The target was the ribosomal processing cysteine protease Prp from Eubacteriales.

Target sequence: MLTARFKLDRQDRVVSFHLDGHAGTAVKGENIICAAASAIAQTAIGSLQDIARIEPDYQAEDGLIRCQVLYNSEDRDQLIQAASLMGSVRIGCMQLEDSYGSQYITCIDER

Starting antibody Fv, numbered sequentially along each chain: VH: EVQLVQSGAEVKKPGDSLKISCKGSGYTFTDHFIGWVRQKPGKGLEWMGIINPHSGRTRYSPSSLGQVSISVDKSISTAYLQWSSLKASDTAMYYCAREIDPEEGGPDSHALAYWGQGTLVTVSS VL: QSVLTQPPSVSAAPGQKVTISCSGSNSNIGLRLVSWYQQLPETAPKLLIYEDNKRPSGIPDRFSGSKSGTSATLGITGLQTGDEADYYCGTDPFGFFEGVFGTGTKVTVL

Here is the predicted structure of the unmutated complex.
């Protein structure tokens, strides 16, 4: 089972996300969901760099993707872009949970 | 043994509210999606919506969106279908059903393998 | 809501074979998993076929499913009087893709 944790600020922007792998193999086909979640997360990291022009604090390796953004730019457009890209990971992972089931991926919001 | 037991038949008038129930047993209730399917008199089956009992999030068919509410109470392993204001056109048999086991179906399979007995709702003046 | 079209009725003698077509489009039958349901008179539906051609435990192999292009087919061999029922094809709900049932086919055993 994949766990997707999202830390939200007081403005409901996603400050960080943490996609944790699972302990052992539980259900056949779960690697499809892991691949989909990885694609969502890596797209957001790449888009932060290439579209928003922000270097996030991230780590990506087998079974783990984490990413954090500081919303400290004075450029309002850049802040909106970053918040939208980080928020899209949360929406994408929730859609995976709603499509496949919580036994494959569970999303958790933290403040 | 997986079982879905629905609440009894209802006779209502237009404008009445109604909440019907579907209690699951013999499995971990929060691990499997529940679907609601209606069948109007003399007609075929029609999807109403699907709910993930773990998250409480629901997807409605276009014809059901804004017309009915699907919910769960995890503490008693029960799913609900609820109207705030019934219409005569809501007269139908309503089934709840649970998706196929993941050992049989793949991760994208939501075939309805376990069905409740149905709840007949009659709305007439 | 999308429509999956089935013949209104089919009939055959005991022991014969019937086939039930389910016509859709690429966006439903072509790209999505197809299920088949049997509804005996005054009972809840029962799953016969999932994932286009697989049988759940307890369903005899005289029931078969197949899919080609934008059409799916249910086959019933060795027709029995207990098979007299309504049969529905359907596509499973998945994310934003809604679930759809076919128009239904009444099977009559002569």

All structures and binding changes described here were predicted by computation, not observed in experiments.

## Round 1: VH Asp108

Glutamate was put in place of VH Asp108, a CDR-H3 residue that only grazed the target's Tyr100. Predicted affinity improved, and this variant became the parent.

Glu108 packed against Tyr100, probably because its extra methylene extended its reach. Elsewhere, VH Asn52 and Ser55 gained hydrogen bonds to the target's Asp98, and VH His54 gained one to Glu97, while VH Pro107 lost contact with Ile33. The benefit may therefore have been partly indirect.

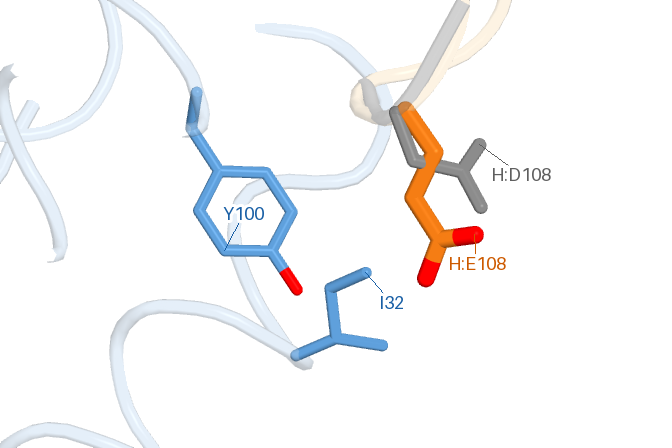
Glutamate in place of VH Asp108 near Ile32 and Tyr100, with the old side chain gray, the new one orange and target residues blue. Dashes in these pictures mark polar contacts in a single prediction; some don't hold up in repeat predictions, and the text doesn't count them.

## Round 2: VH Phe33

Glutamine replaced VH Phe33 in CDR-H1, whose ring lay against the target's Asp98, Ser99 and Gly101. The mutation was predicted to be strongly unfavorable.

No reliable complex emerged. A flexible amide probably could not replace a broad, flat ring at the end of the target's helix.

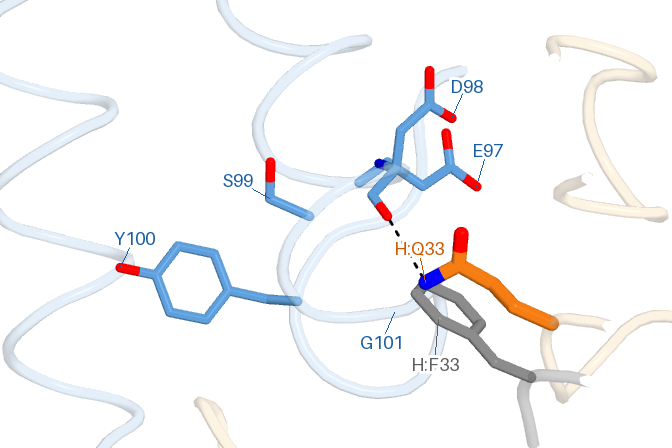
Glutamine in place of VH Phe33, with target residues Glu97 to Gly101.

## Round 3: VL Gly95

Phenylalanine replaced VL Gly95 in CDR-L3, which lightly touched the target's Ser99. The modelled interaction roughly matched the parent's, and the parent was kept.

The ring packed against Gln95, Leu96, Ser99 and Tyr100 of the target, and VH Arg59 gained a hydrogen bond to the Asp98 backbone. Why these additions brought no gain was unclear.

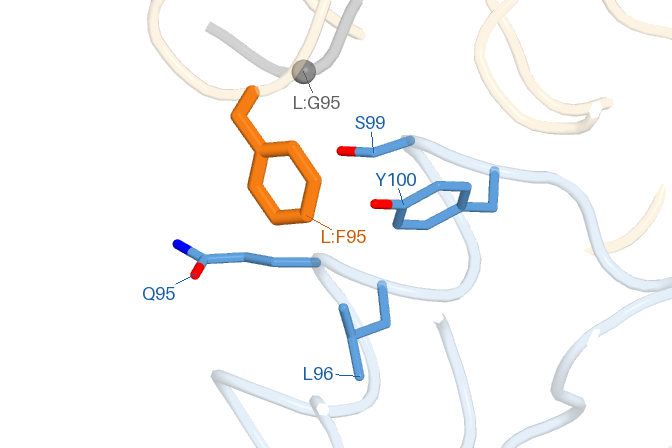
Phenylalanine in place of VL Gly95, with the target's Gln95, Leu96, Ser99 and Tyr100.

## Round 4: VH Phe33

Glutamate was tried in place of VH Phe33, the ring covering the target's Asp98, Ser99 and Gly101. Predicted affinity fell sharply.

The binder could not be placed with confidence. Repulsion from Asp98 may have contributed, but neutral glutamine had also failed, so loss of the ring was the simpler explanation.

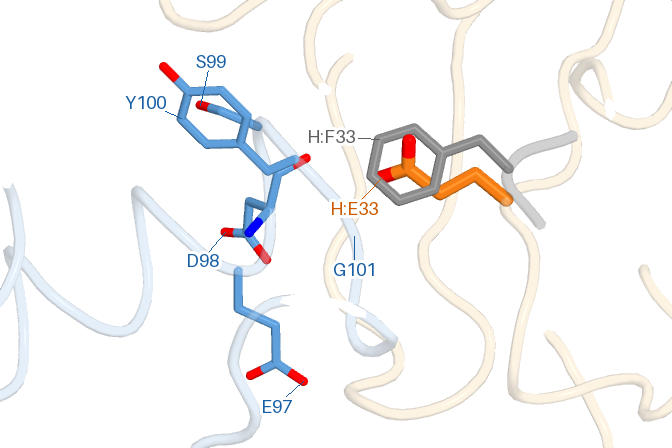
Glutamate in place of VH Phe33, with target residues Glu97 to Gly101.

## Round 5: VH Pro107

Methionine replaced VH Pro107 in CDR-H3, which rested on the target's Tyr100 and Tyr104. The mutation was computed to be favorable and was carried forward.

Met107 kept both tyrosine contacts and also reached Gly29 and Ile33, which proline had touched in the starting design. A long, flexible, nonpolar side chain apparently suited this largely hydrophobic patch.

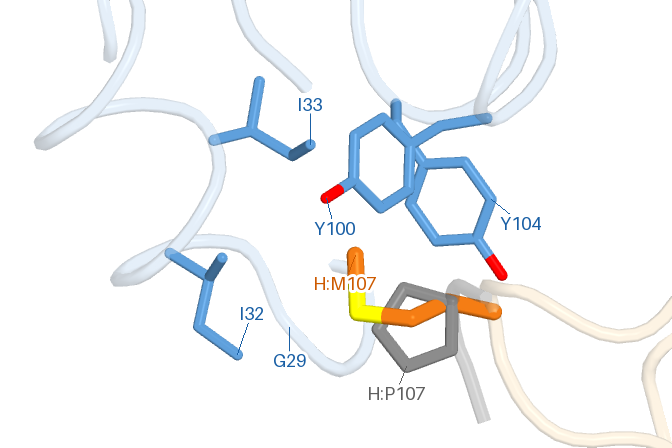
Methionine in place of VH Pro107, with the target's Gly29, Ile32, Ile33, Tyr100 and Tyr104.

## Round 6: VH Asn52

Phenylalanine replaced VH Asn52 in CDR-H2, which hydrogen-bonded to the target's Asp98 and Ser102. The predicted interaction was far weaker than the parent's.

The docking became uncertain. Phenylalanine's side chain could make neither hydrogen bond and was probably too bulky for this polar site.

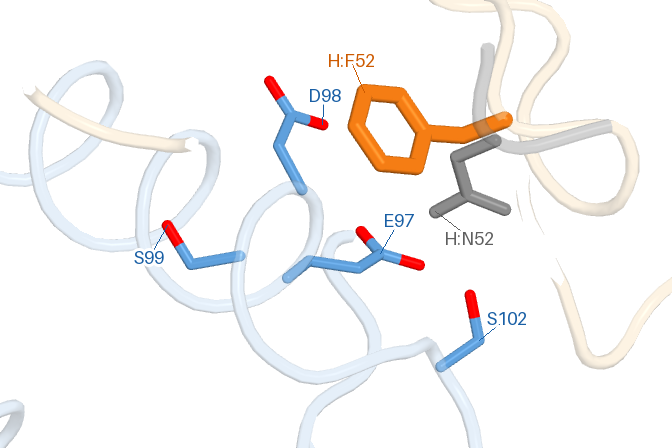
Phenylalanine in place of VH Asn52, with the target's Glu97, Asp98, Ser99 and Ser102.

## Round 7: VH Gly106, VL Phe94 and VL Gly95

Alanine replaced VH Gly106, leucine replaced VL Phe94, and proline replaced VL Gly95. The glycines had brushed the target's Lys28 and Ser99, respectively, while Phe94 packed against Ser99 and Tyr100. Predicted affinity was greatly reduced.

No dependable arrangement was found. Lost aromatic packing or stiffer loops could have been responsible, but the effects could not be separated.

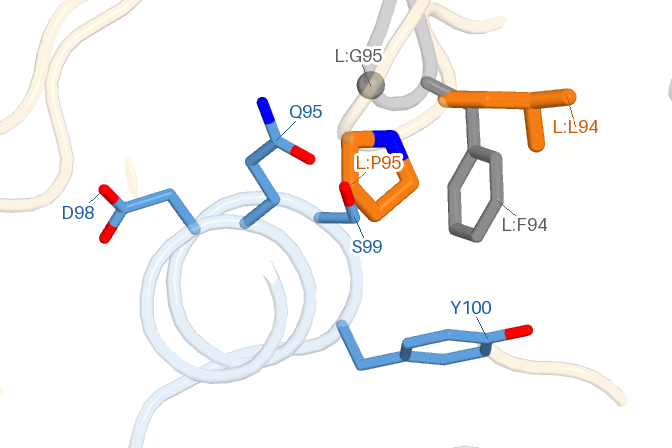
Leucine in place of VL Phe94 and proline in place of VL Gly95, overlaid on the parent's pose near Gln95, Asp98, Ser99 and Tyr100.

## Round 8: VH His54

Tyrosine replaced VH His54 in CDR-H2, which hydrogen-bonded to the target's Glu97 and Ser102 and packed against the latter. The mutation had essentially no predicted effect and was not retained.

Tyr54 lost both hydrogen bonds but packed against Ser102 and Thr106. The broader contact plausibly offset the loss.

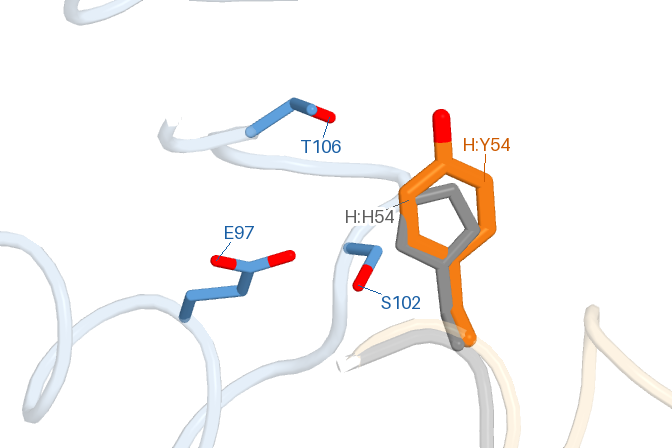
Tyrosine in place of VH His54, with the target's Glu97, Ser102 and Thr106.

## Round 9: VH Gly105

Glutamate replaced VH Gly105 in CDR-H3, whose backbone hydrogen-bonded to the target's Lys28. The variant was predicted to interact far more weakly than the parent.

Despite the prospect of pairing with lysine, it had no convincing binding mode. The loop may have needed glycine's small size or backbone freedom.

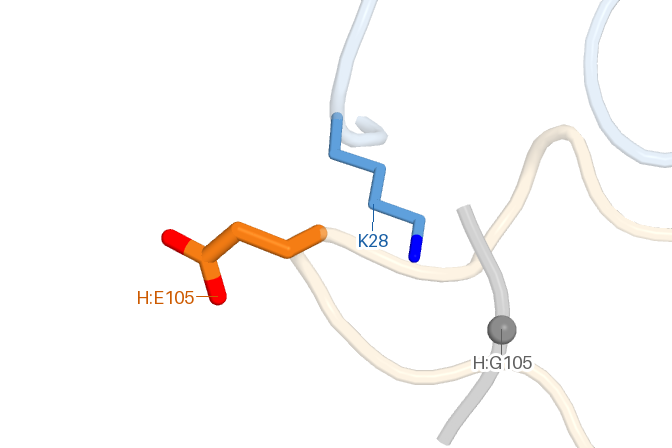
Glutamate in place of VH Gly105, overlaid on the parent's pose beside the target's Lys28.

## Round 10: VH Asn52, Arg57 and Gly105

In VH, glutamine replaced Asn52, tyrosine replaced Arg57, and leucine replaced Gly105. Asn52 had hydrogen-bonded to the target's Asp98 and Ser102, and Gly105 to Lys28. Arg57, in CDR-H2, had formed salt bridges with Glu97 and Asp98 and packed against Met94 and Asp98. Computed affinity dropped steeply.

The complex was poorly defined. Each mutation threatened a polar contact, so none could be singled out.

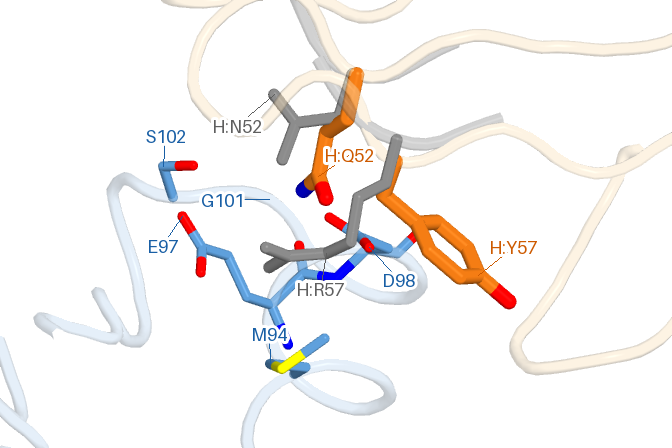
Tyrosine in place of VH Arg57 and glutamine in place of VH Asn52, overlaid on the parent's pose near Met94, Glu97, Asp98, Gly101 and Ser102.

## Round 11: VH Asp31, VH Asn52 and VL Phe94

Isoleucine replaced VH Asp31 in CDR-H1, which skimmed the target's Gln103. Aspartate replaced VH Asn52, the partner of Asp98 and Ser102, and leucine replaced VL Phe94, which lay against Ser99 and Tyr100. The combination was predicted to be highly unfavorable.

No trustworthy pose resulted. Aspartate would lose asparagine's hydrogen-bond donor and bring negative charge near Asp98, though the other mutations may also have mattered.

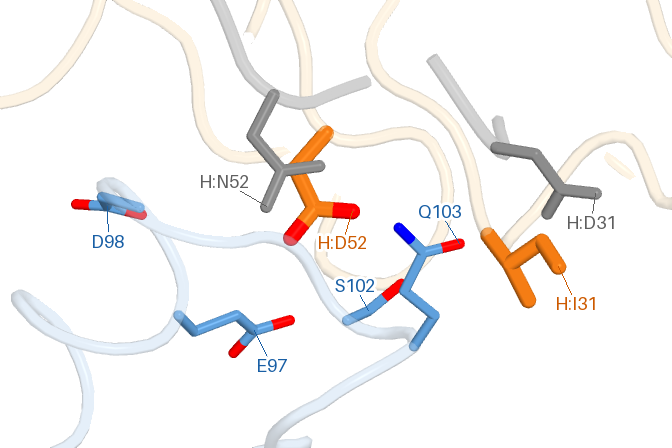
Aspartate in place of VH Asn52 and isoleucine in place of VH Asp31, with the target's Glu97, Asp98, Ser102 and Gln103.

## Round 12: VH Arg57

Glutamine alone replaced VH Arg57, which paired with the target's Glu97 and Asp98 and leaned on Met94. The modelled interaction was much weaker than the parent's.

The binder's position became unreliable. Glutamine was polar but shorter and uncharged, suggesting that this acidic stretch needed arginine's charge, reach or both.

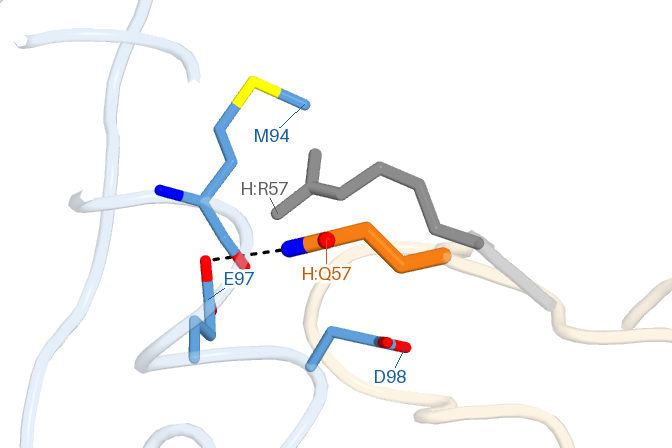
Glutamine in place of VH Arg57, with the target's Met94, Glu97 and Asp98.

## Round 13: VH Gly105, VH Met107 and VL Phe94

Alanine replaced VH Gly105, and proline replaced both VH Met107 and VL Phe94. Gly105 had bonded to the target's Lys28, Met107 had covered Gly29, Ile33, Tyr100 and Tyr104, and Phe94 had contacted Ser99 and Tyr100. Predicted affinity decreased greatly.

The variant did not dock convincingly. Earlier parents had accommodated Pro107, so that reversion alone seemed an unlikely cause.

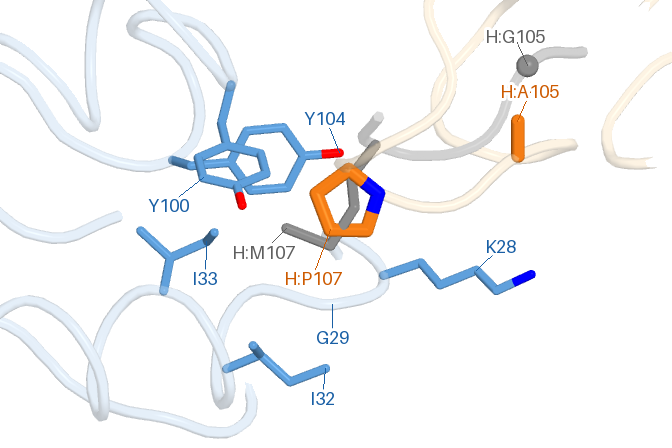
Proline in place of VH Met107 and alanine in place of VH Gly105, with the target's Lys28, Gly29, Ile32, Ile33, Tyr100 and Tyr104.

## Round 14: VH Arg59, VL Gly95 and VL Phe96

Asparagine replaced both VH Arg59 and VL Phe96, and phenylalanine replaced VL Gly95. Arg59, in CDR-H2, had grazed the target's Gln95, Asp98 and Ser99. Gly95 had brushed Ser99, and Phe96 had packed against Gln95. The combination was predicted to be favorable and became the parent.

VL Phe95 packed against the target's Gln95, Leu96, Ser99 and Tyr100, and its backbone hydrogen-bonded to Ser99. VL Asn96 kept only slight contact with Gln95, VH Asn59 had no lasting contact, and VH His54 lost its bond to Glu97. Phe95 alone had been neutral in an earlier parent, so the gain could not be credited to it. Smaller neighbors may have let it settle better.

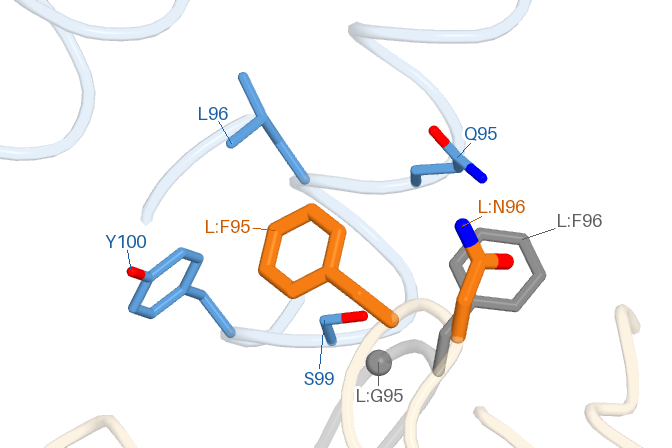
Phenylalanine in place of VL Gly95 and asparagine in place of VL Phe96, with the target's Gln95, Leu96, Ser99 and Tyr100.

## Round 15: VH Thr58

Alanine replaced VH Thr58, a CDR-H2 residue without persistent target contact. The predicted interaction was about equal to that of the parent, which was kept.

Ala58 also stayed clear of the target, consistent with a side chain that contributed little to the interface.

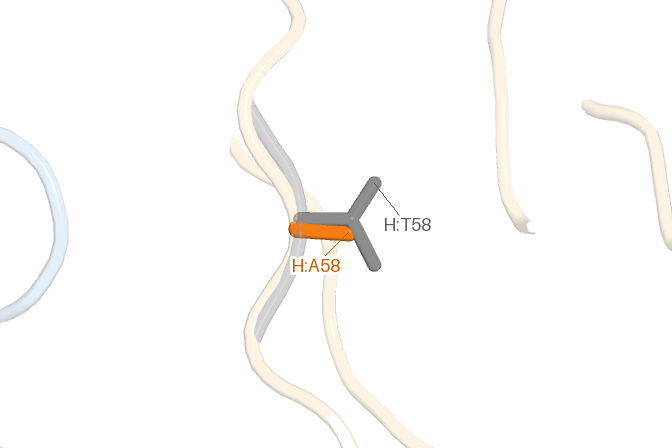
Alanine in place of VH Thr58, with no target residue near enough to draw.

## Round 16: VH Arg57

Asparagine replaced VH Arg57, which touched the target's Met94 and formed salt bridges with Glu97 and Asp98. Predicted affinity was sharply reduced, and the mutation was discarded.

The pose was again uncertain. Like glutamine, this short, neutral amide presumably could not stand in for the salt bridges.

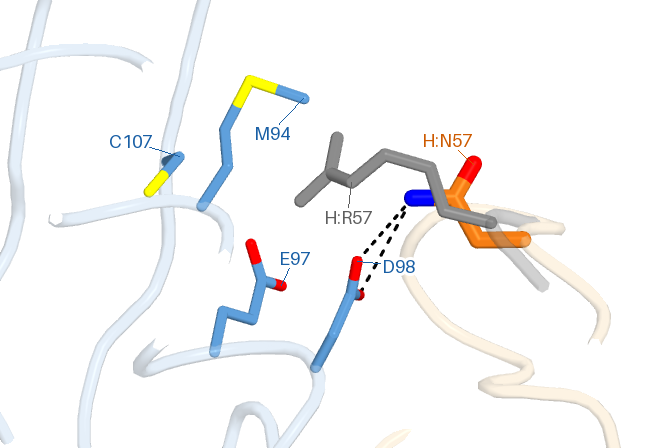
Asparagine in place of VH Arg57, with the target's Met94, Glu97, Asp98 and Cys107.

## The final design

The best design came from round 14 and carried VH Asn59, Met107 and Glu108 with VL Phe95 and Asn96. Its interface was modelled confidently, and its predicted binding was far better than the starting design's.

Final sequence: VH: EVQLVQSGAEVKKPGDSLKISCKGSGYTFTDHFIGWVRQKPGKGLEWMGIINPHSGRTNYSPSSLGQVSISVDKSISTAYLQWSSLKASDTAMYYCAREIDPEEGGMESHALAYWGQGTLVTVSS VL: QSVLTQPPSVSAAPGQKVTISCSGSNSNIGLRLVSWYQQLPETAPKLLIYEDNKRPSGIPDRFSGSKSGTSATLGITGLQTGDEADYYCGTDPFFNFEGVFGTGTKVTVL

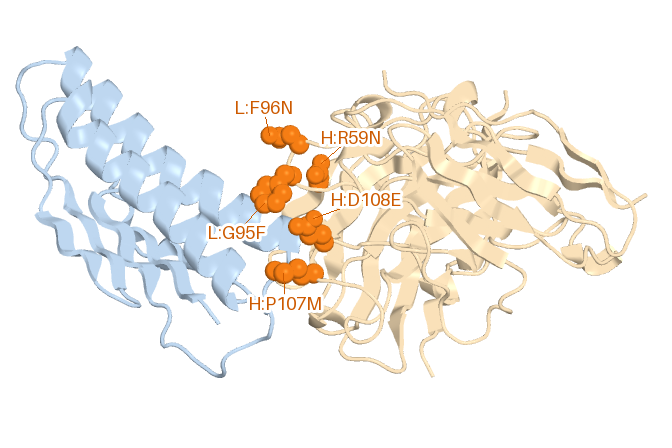
The final complex, with the target pale blue, the binder pale orange and side chains that differ from the start as orange spheres.

The predictions favored a binder that gripped the target's helix from Met94 to Tyr100 and the loop after it. Acidic Glu97 and Asp98 called for a long, positive side chain at VH 57 and a small amide at VH 52, which also bonded to Ser102. VH Ser55 and His110 added hydrogen bonds to Asp98 and the Ser99 backbone, while VH 54 accepted histidine or tyrosine.

Around this polar core, the predictions favored an aromatic ring at VH 33, a flexible nonpolar side chain at VH 107, and glutamate over aspartate at VH 108. VL Phe94 and Phe95 covered Ser99 and Tyr100, although Phe95 was part of a gain only alongside VH Asn59 and VL Asn96.

The changes to avoid were polar replacements for VH Phe33, neutral ones for VH Arg57, bulk at VH 52, and loss of VH Gly105. Replacing VL Phe94 also looked risky, though it was only tried alongside other mutations.